Engineer: We have a nanobody against a DUF7668 domain-containing protein from Sphingomonas.

The target sequence is: MTPDAIEKVVFRLLEALADGEYATAIRKCSNSRLTADDLDRTISIYGRTIIKPPLHLFEHLDCVAIQGRADPAWSVRAPLWTLEEGRSDLTLELTVTEVNRSLFTEIDDLKVM

The starting binder is: QVQLVESGGGLVQAGGSLRLSCAASGSTIIGYNMGWYRQAPGKQREVVATSPSDGRLGYADSVKGRFTISRDNDKNTVDLQMNNLKPEDTADYYCRARLVGADGDIRRYWGQGTQVTVSS

Backbone model:
């Protein structure tokens, strides 16, 4: 799986979060441990204004291959970006799995790292 | 309940200045994350500048160095000083207040907006 494919998936998710479209973010994923209300509450409590990430997003992702899986999979940590501070410690955690050249994503958590 | 009323919009020539003001009533703005947003015709509303309760100001890249957000907790106002205005700054400008209350309740308020038109 290329860095470009992972970057595109993450970029679209972060863009939806920046637009406040939490249900849309959930729908872009194959699965999610968080609801739209969970995302809204976590971001609101964090107290910064979420903005779209930079175009060179992959440089800021932490992607680690998950061993022992039938399909290739990665644990991905993606910082959210804010108007006030730029890159934040509020981090979206994802599992990305490749099945038949398609990416399937799960939102695992949104938390301060 | 917080009510937000914007003022100060109008028509201005490119290179000119305007000062927008957002007057809050019904509650103090202390503790609120305050912000100015704008919406140009046919576009989505976008954040321009923010004044979170802890004082860490934020600015959109398109306005950095030209716009200054300030709050006055005594007057219960949030102002946006806009300098070196450009035609692309033409939009309806909105004040927003957001608070996470002690009960965990999330409160969000928008003003009615004030229109800014920048002519070439």
């Amino acid at each position: 799986m290329t860095p470009d494919a992972i970057e595109k998936v993450v970029f679209r998710l972060l863009e939806a979060l920046a637009d406040g479209e939490y249900a849309t973010a959930i729908r872009k994923c194959s699965n999610s441990r968080l609801t739209a209300d969970d995302l809204d509450r976590t971001i609101s409590i964090y107290g910064r204004t979420i903005i779209k990430p930079p175009l060179h997003l992959f440089e800021h992702l932490d992607c680690v291959a998950i061993q022992g899986r039938a399909d290739p999979a990665w644990s991905v940590r993606a910082p959210l970006w804010t108007l006030e501070e730029g890159r934040s410690d509020l981090t979206l955690e994802l599992t990305v799995t490749e099945v038949n050249r398609s990416l399937f994503t799960e939102i695992d958590d949104l938390k301060v790292m | 309940q917080v009510q937000l009323v914007e003022s100060g919009g109008g028509l201005v020539q490119a290179g000119g200045s305007l000062r927008l003001s957002c007057a809050a009533s019904g509650s103090t703005i202390i503790g609120y994350n305050m912000g100015w947003y704008r919406q140009a015709p046919g576009k989505q509303r976008e954040v321009v500048a923010t004044s979170p309760s802890d004082g860490r100001l934020g600015y959109a890249d398109s306005v950095k160095g030209r716009f200054t957000i300030s709050r006055d907790n005594d007057k219960n106002t949030v102002d946006l000083q806009m300098n070196n205005l450009k035609p692309e700054d033409t939009a309806d400008y909105y004040c927003r207040a957001r608070l996470v209350g002690a009960d965990g309740d999330i409160r969000r308020y928008w003003g009615q907006g004030t229109q800014v038109t920048v002519s070439s």

How does it sit?

Analyst: Numbering runs sequentially along each chain, without an antibody scheme. The binder's CDR2, through T50, P52, D54 and R56, joins framework V47 against target loop residues R48, T49 and L83 to E85. Its CDR3, through V100, G104, I106 and R108, meets helical target residues D40, R41, S44 and I45. All structures and binding effects here are computed, not measured.

Engineer: What consequence does R56K in the binder's CDR2 have for binding?

Analyst: Predicted binding becomes weaker. Arginine rests against target R48 and E85 and hydrogen-bonds to the backbone of E84. Lysine touches those residues but loses that bond, suggesting that positive charge alone is not enough. A new bond from binder R98 to the target's S44 backbone does not compensate.

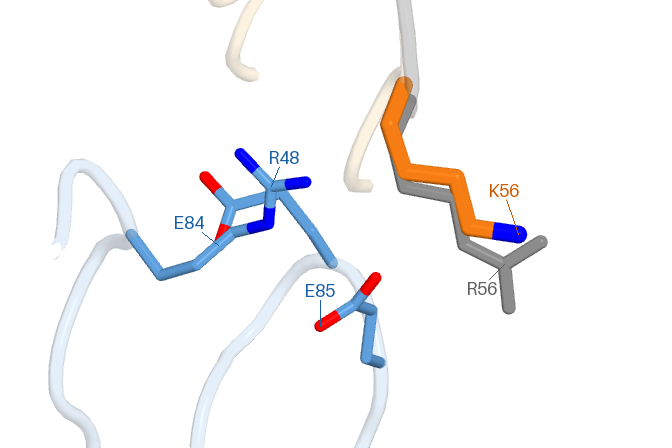
R56K beside target R48, E84 and E85, with the old side chain gray, the new one orange and target residues blue. Here and below, any dashes link polar atoms that lie close in one sampled model; only those that persist from model to model count as bonds in the text.

Engineer: Does P52Y, in the same loop, make this a weaker binder?

Analyst: Yes, much weaker in the prediction. Proline sits against target E84, whereas the tyrosine design finds no reliable placement. The large ring may not fit, or the loop may need proline's rigidity.

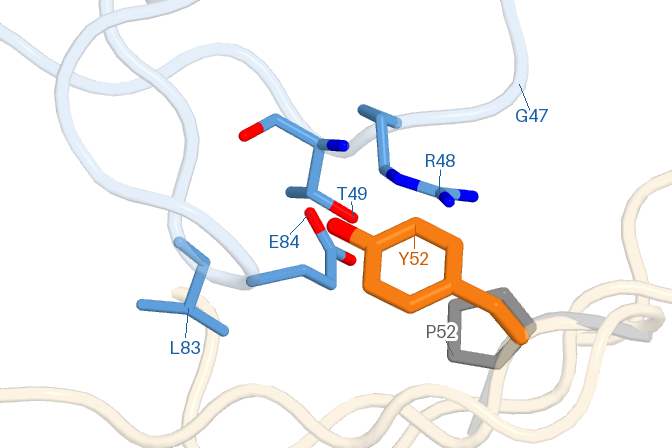
P52Y laid onto the earlier pose, with target G47, R48, T49, L83 and E84.

Engineer: Describe the change in predicted affinity from L57V, also in CDR2.

Analyst: Predicted affinity holds about steady. Leucine and valine both just graze target E84, so shortening this hydrophobic side chain apparently costs little. Leucine stays.

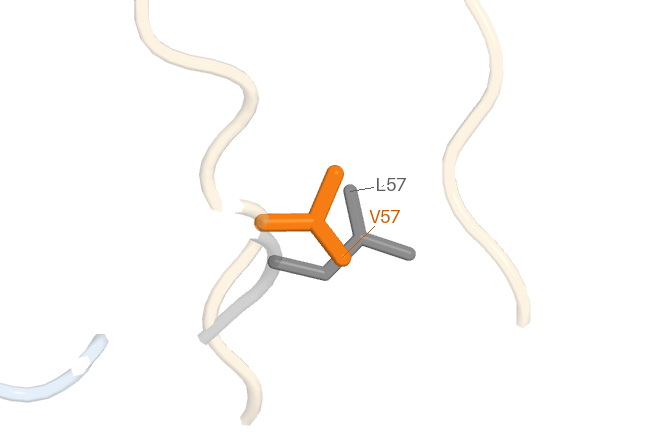
L57V, with no target residue close enough to draw.

Engineer: Is Y59D, further along CDR2, a downgrade from the best design so far?

Analyst: Yes, a large predicted downgrade, with no dependable pose. Tyrosine only brushes target L83, which hardly explains the loss. Aspartate might remove support for the loop, or bring unwelcome negative charge toward target E84 and E85.

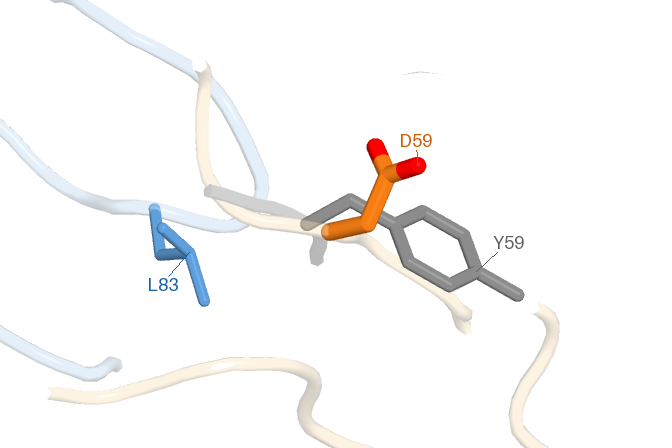
Y59D laid onto the earlier pose, with target L83.

Engineer: Is R108F, in the binder's CDR3, harmful or helpful to the complex?

Analyst: It is predicted to be very harmful. Arginine makes a salt bridge with target D40 and a hydrogen bond to S44. Phenylalanine's nonpolar ring can supply neither, and the binder no longer docks convincingly.

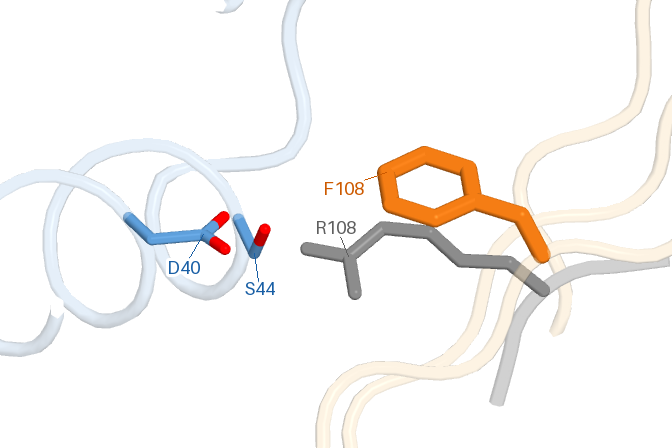
R108F with target D40 and S44.

Engineer: What does R108Q do to binding?

Analyst: Predicted binding becomes far weaker, and the pose is uncertain. Glutamine can donate hydrogen bonds, but it is shorter and has no charge to pair with target D40. Polarity alone seems insufficient.

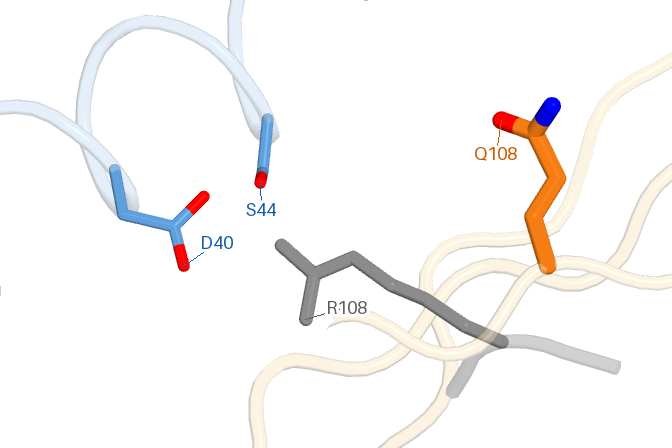
R108Q with target D40 and S44.

Engineer: Does R108G make it a weaker binder?

Analyst: Yes, it is expected to be much weaker, again without a settled pose. Glycine leaves no side chain to reach target D40 or S44. Since aromatic, polar and minimal replacements all fare badly, the likely common cause is the missing salt bridge.

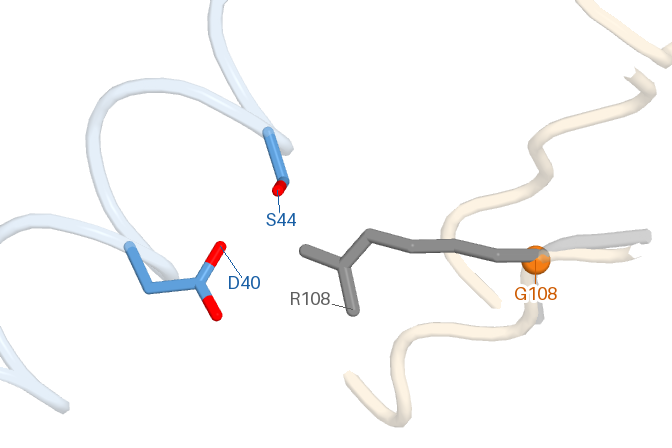
R108G with target D40 and S44.

Engineer: How does predicted affinity change with D105E, in CDR3?

Analyst: Predicted affinity rises. Neither aspartate nor glutamate keeps a consistent hold on the target, so contacts do not explain the gain. The longer side chain keeps the charge and may influence the loop's shape. D105E becomes the best design so far and is carried forward.

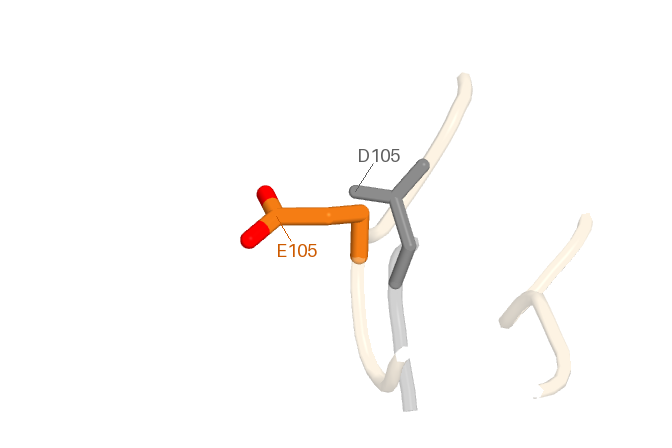
D105E, with no target residue close enough to draw.

Engineer: Should we consider G58S, in CDR2, a downgrade?

Analyst: Yes, a steep one in the prediction. Glycine lies lightly against target L83 and E84, and with serine no trustworthy complex emerges. There may be no room for even a small side chain, or the backbone may need glycine's freedom.

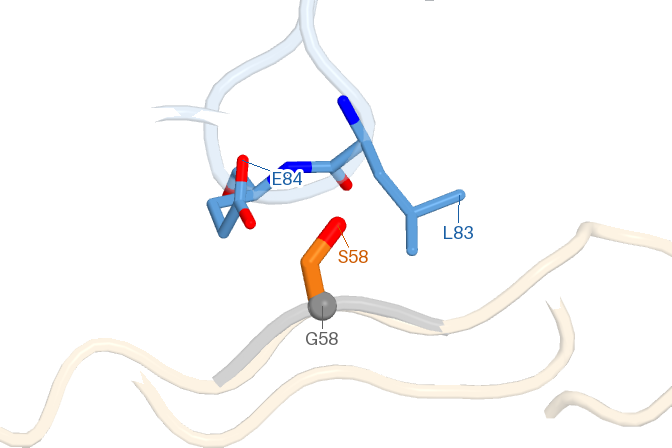
G58S laid onto the earlier pose, with target L83 and E84.

Engineer: Is R56F harmful or helpful?

Analyst: Very harmful, as modelled. In the best design so far, R56 lies against target R48, bonds to the E84 backbone and also forms a salt bridge with E85. Phenylalanine offers bulk without charge or a side-chain donor, and the pose becomes unreliable. Together with lysine, this suggests a need for arginine's broad, hydrogen-bonding tip.

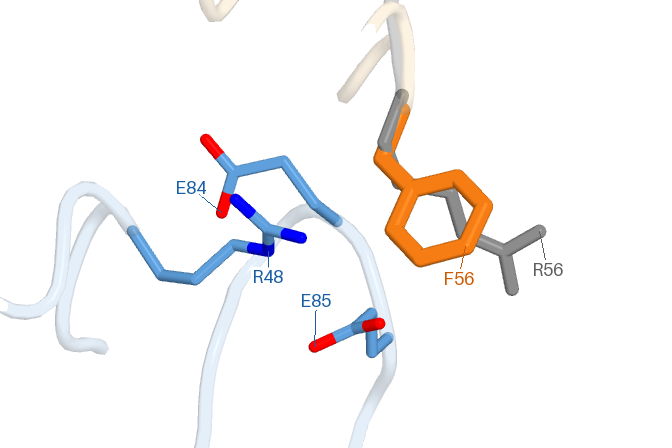
R56F with target R48, E84 and E85.

Engineer: What consequence does G58L have?

Analyst: Predicted binding becomes far weaker. Glycine's light touch on target L83 and E84 gives way to no clear binding position. Leucine might in principle pair with hydrophobic L83, but its result matches serine's, pointing to space or backbone shape over polarity.

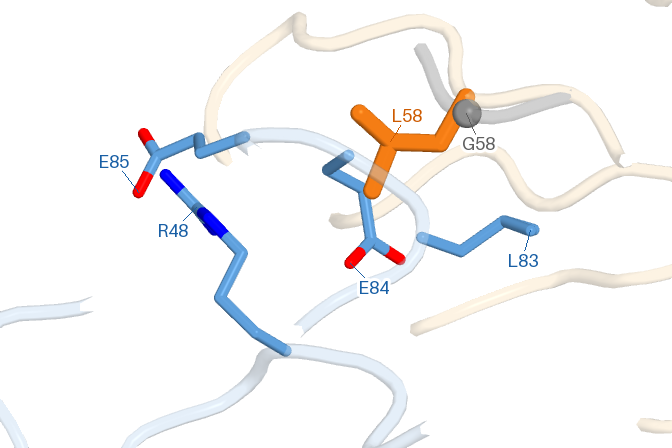
G58L laid onto the earlier pose, with target R48, L83, E84 and E85.

Engineer: Does V100Q, in CDR3, weaken the binder?

Analyst: Yes, greatly, according to the prediction, which cannot place it with confidence. Valine nestles against S44 and I45 on the target helix. Glutamine is longer and polar, probably a poor match for a spot bordered by isoleucine.

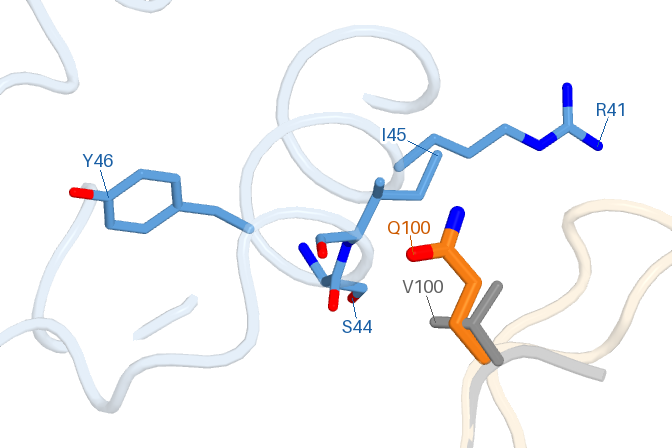
V100Q laid onto the earlier pose, with target R41, S44, I45 and Y46.

Engineer: Describe the effect of neighboring L99G on predicted affinity.

Analyst: Predicted affinity rises. Neither leucine nor glycine has a lasting target contact, but the interface shifts. Binder N33, in CDR1, gains a hydrogen bond to target T49, and binder P52 now meets target R48. Meanwhile, binder V47 leaves target T49, binder R108 loses its bond to target S44, and binder R56 comes near the like-charged target R48. Glycine may let the loops settle better overall. D105E+L99G is now the best design so far.

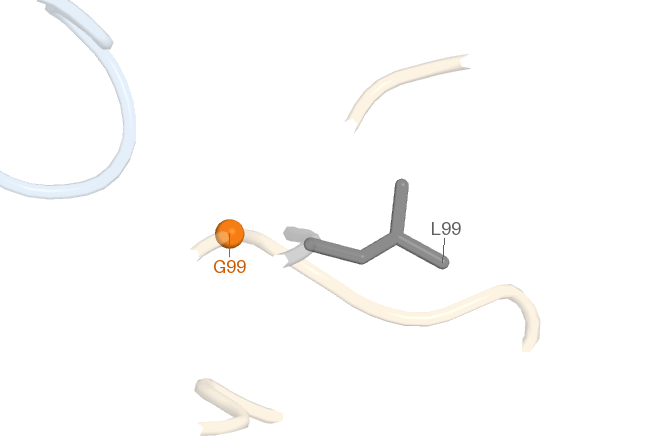
L99G, with no target residue close enough to draw.

Engineer: Is P52F a downgrade from that?

Analyst: Yes, a major predicted downgrade. Proline now fits against both R48 and E84 of the target, while phenylalanine yields no credible pose. Tyrosine behaved similarly, so its hydroxyl was probably not the problem. Ring bulk or lost rigidity fits both results.

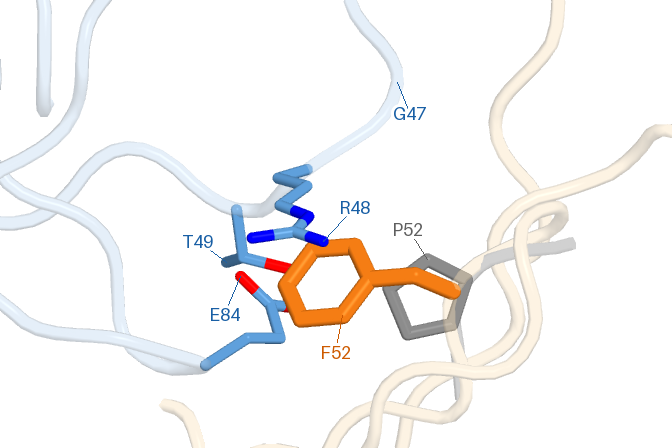
P52F laid onto the earlier pose, with target G47, R48, T49 and E84.

Engineer: Is G104K, in CDR3, harmful or helpful?

Analyst: Harmful, in the prediction. Glycine's backbone hydrogen-bonds to target R41, whereas lysine makes no persistent contact. Binder N33 picks up target G47 but loses its bond to T49, and binder P52 parts from target R48. Adding a side chain may reshape the loop.

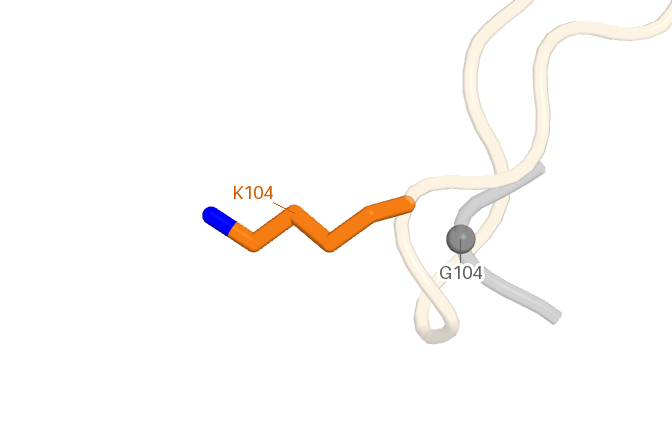
G104K, with no target residue close enough to draw.

Engineer: What happens to binding with T50N, in CDR2?

Analyst: It is predicted to become far weaker, with no secure docking. Threonine hydrogen-bonds to target T49 and E84 while pressing against T49 and L83. Asparagine is also polar, but has a different reach and lacks the methyl group, so it probably cannot do both jobs.

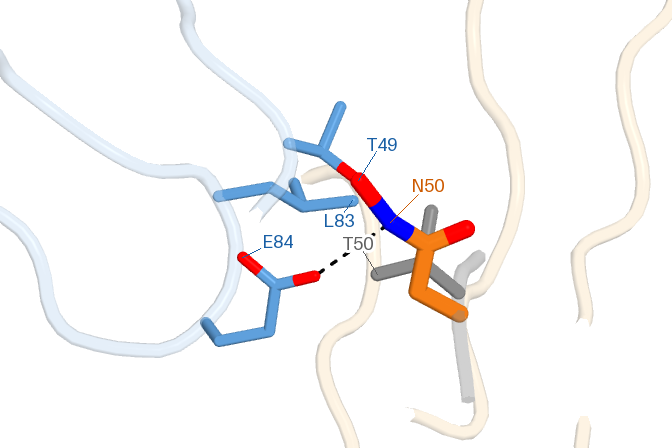
T50N with target T49, L83 and E84.

Engineer: Does G104S make this a weaker binder?

Analyst: Yes, far weaker as computed. Glycine bonds to target R41 through its backbone, which serine also has, yet the serine design finds no firm pose. The loop may need a bend that glycine allows, though contacts do not explain why serine fares worse than lysine.

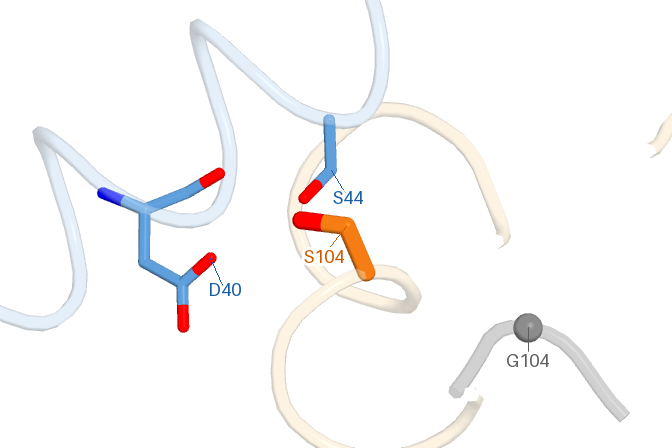
G104S laid onto the earlier pose, with target D40 and S44.

Engineer: How does predicted affinity respond to L57Y?

Analyst: Predicted affinity falls. Tyrosine skims target E84 just as leucine does, but binder N33 loses its bond to target T49 and binder P52 loses touch with target R48. Since the smaller valine was tolerated earlier, the ring's bulk may disturb the loop.

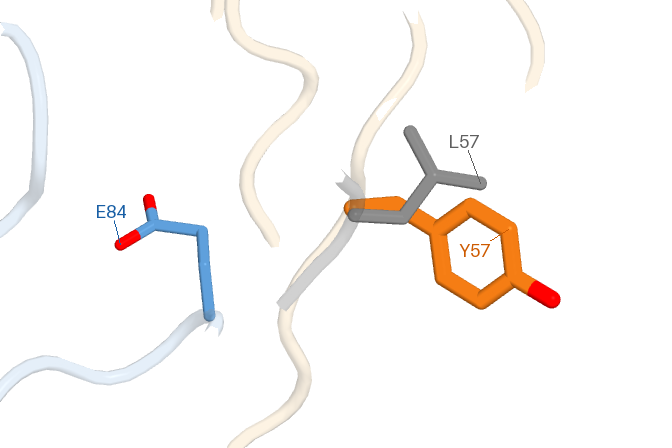
L57Y with target E84.

Engineer: Is I106P, in CDR3, a downgrade from the best design so far?

Analyst: No, a predicted upgrade. Isoleucine lies against target D40, R41 and S44, and proline keeps D40 and R41. Binder R98 gains a salt bridge with target D40 and a hydrogen bond to Y22, while binder N33 meets target G47. R98 gives up a bond to the target's R48 backbone, and binder G104 loses its bond to target R41. Proline may stiffen CDR3 in a shape that turns R98 toward D40. The substitution is kept.

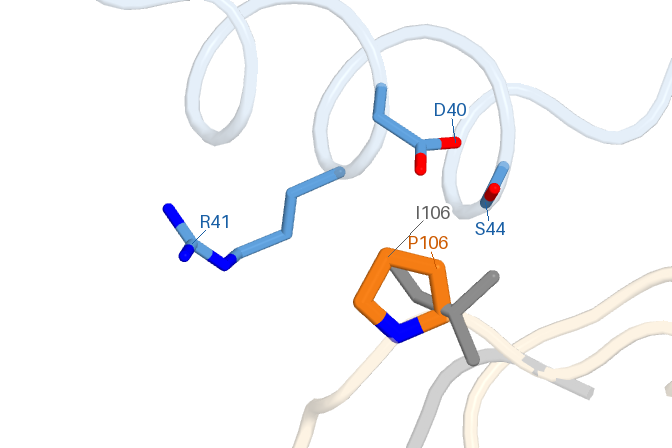
I106P with target D40, R41 and S44.

Engineer: Which design is best overall?

Analyst: L99G+D105E+I106P, which is predicted to bind far better than the start and has a confidently modelled interface.

Its sequence is: QVQLVESGGGLVQAGGSLRLSCAASGSTIIGYNMGWYRQAPGKQREVVATSPSDGRLGYADSVKGRFTISRDNDKNTVDLQMNNLKPEDTADYYCRARGVGADGEPRRYWGQGTQVTVSS

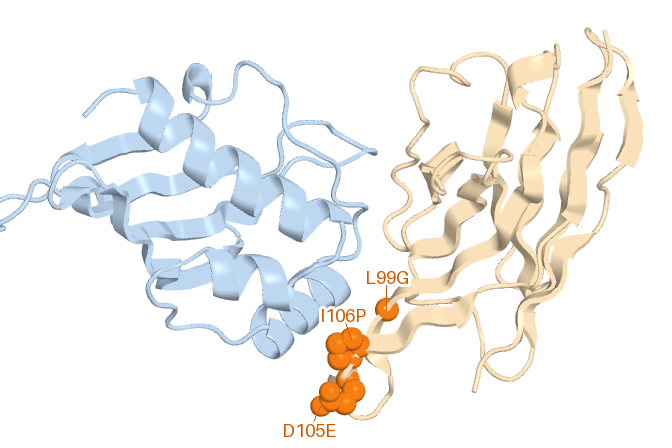
The whole final complex, with the target pale blue, the binder pale orange and the side chains of L99G+D105E+I106P as orange spheres.

Engineer: What does this target want from a binder?

Analyst: At the target helix, the predictions favor arginines at binder 98 and 108 pairing with target D40, compact hydrophobic V100 against target S44, and proline at 106 against target D40 and R41.

At the target loops, they favor binder T50 for both hydrogen bonding and packing, P52 against target R48 and E84, and R56 pairing with target E85. Binder N33 bonds to target G47 and T49, binder D54 pairs with target R48, and binder V47 covers target L83. The roles of N33, V47, D54 and R98 rest on modelled contacts alone, since none is substituted.

The predictions disfavor lysine or phenylalanine at binder 56, uncharged residues at 108, aromatic rings at 52 or 57, amides at 50 or 100, aspartate at 59, and side chains on glycines 58 and 104. They favor keeping those positions as they are and adjusting CDR3 around them, where G99 and E105 help without steadily touching the target.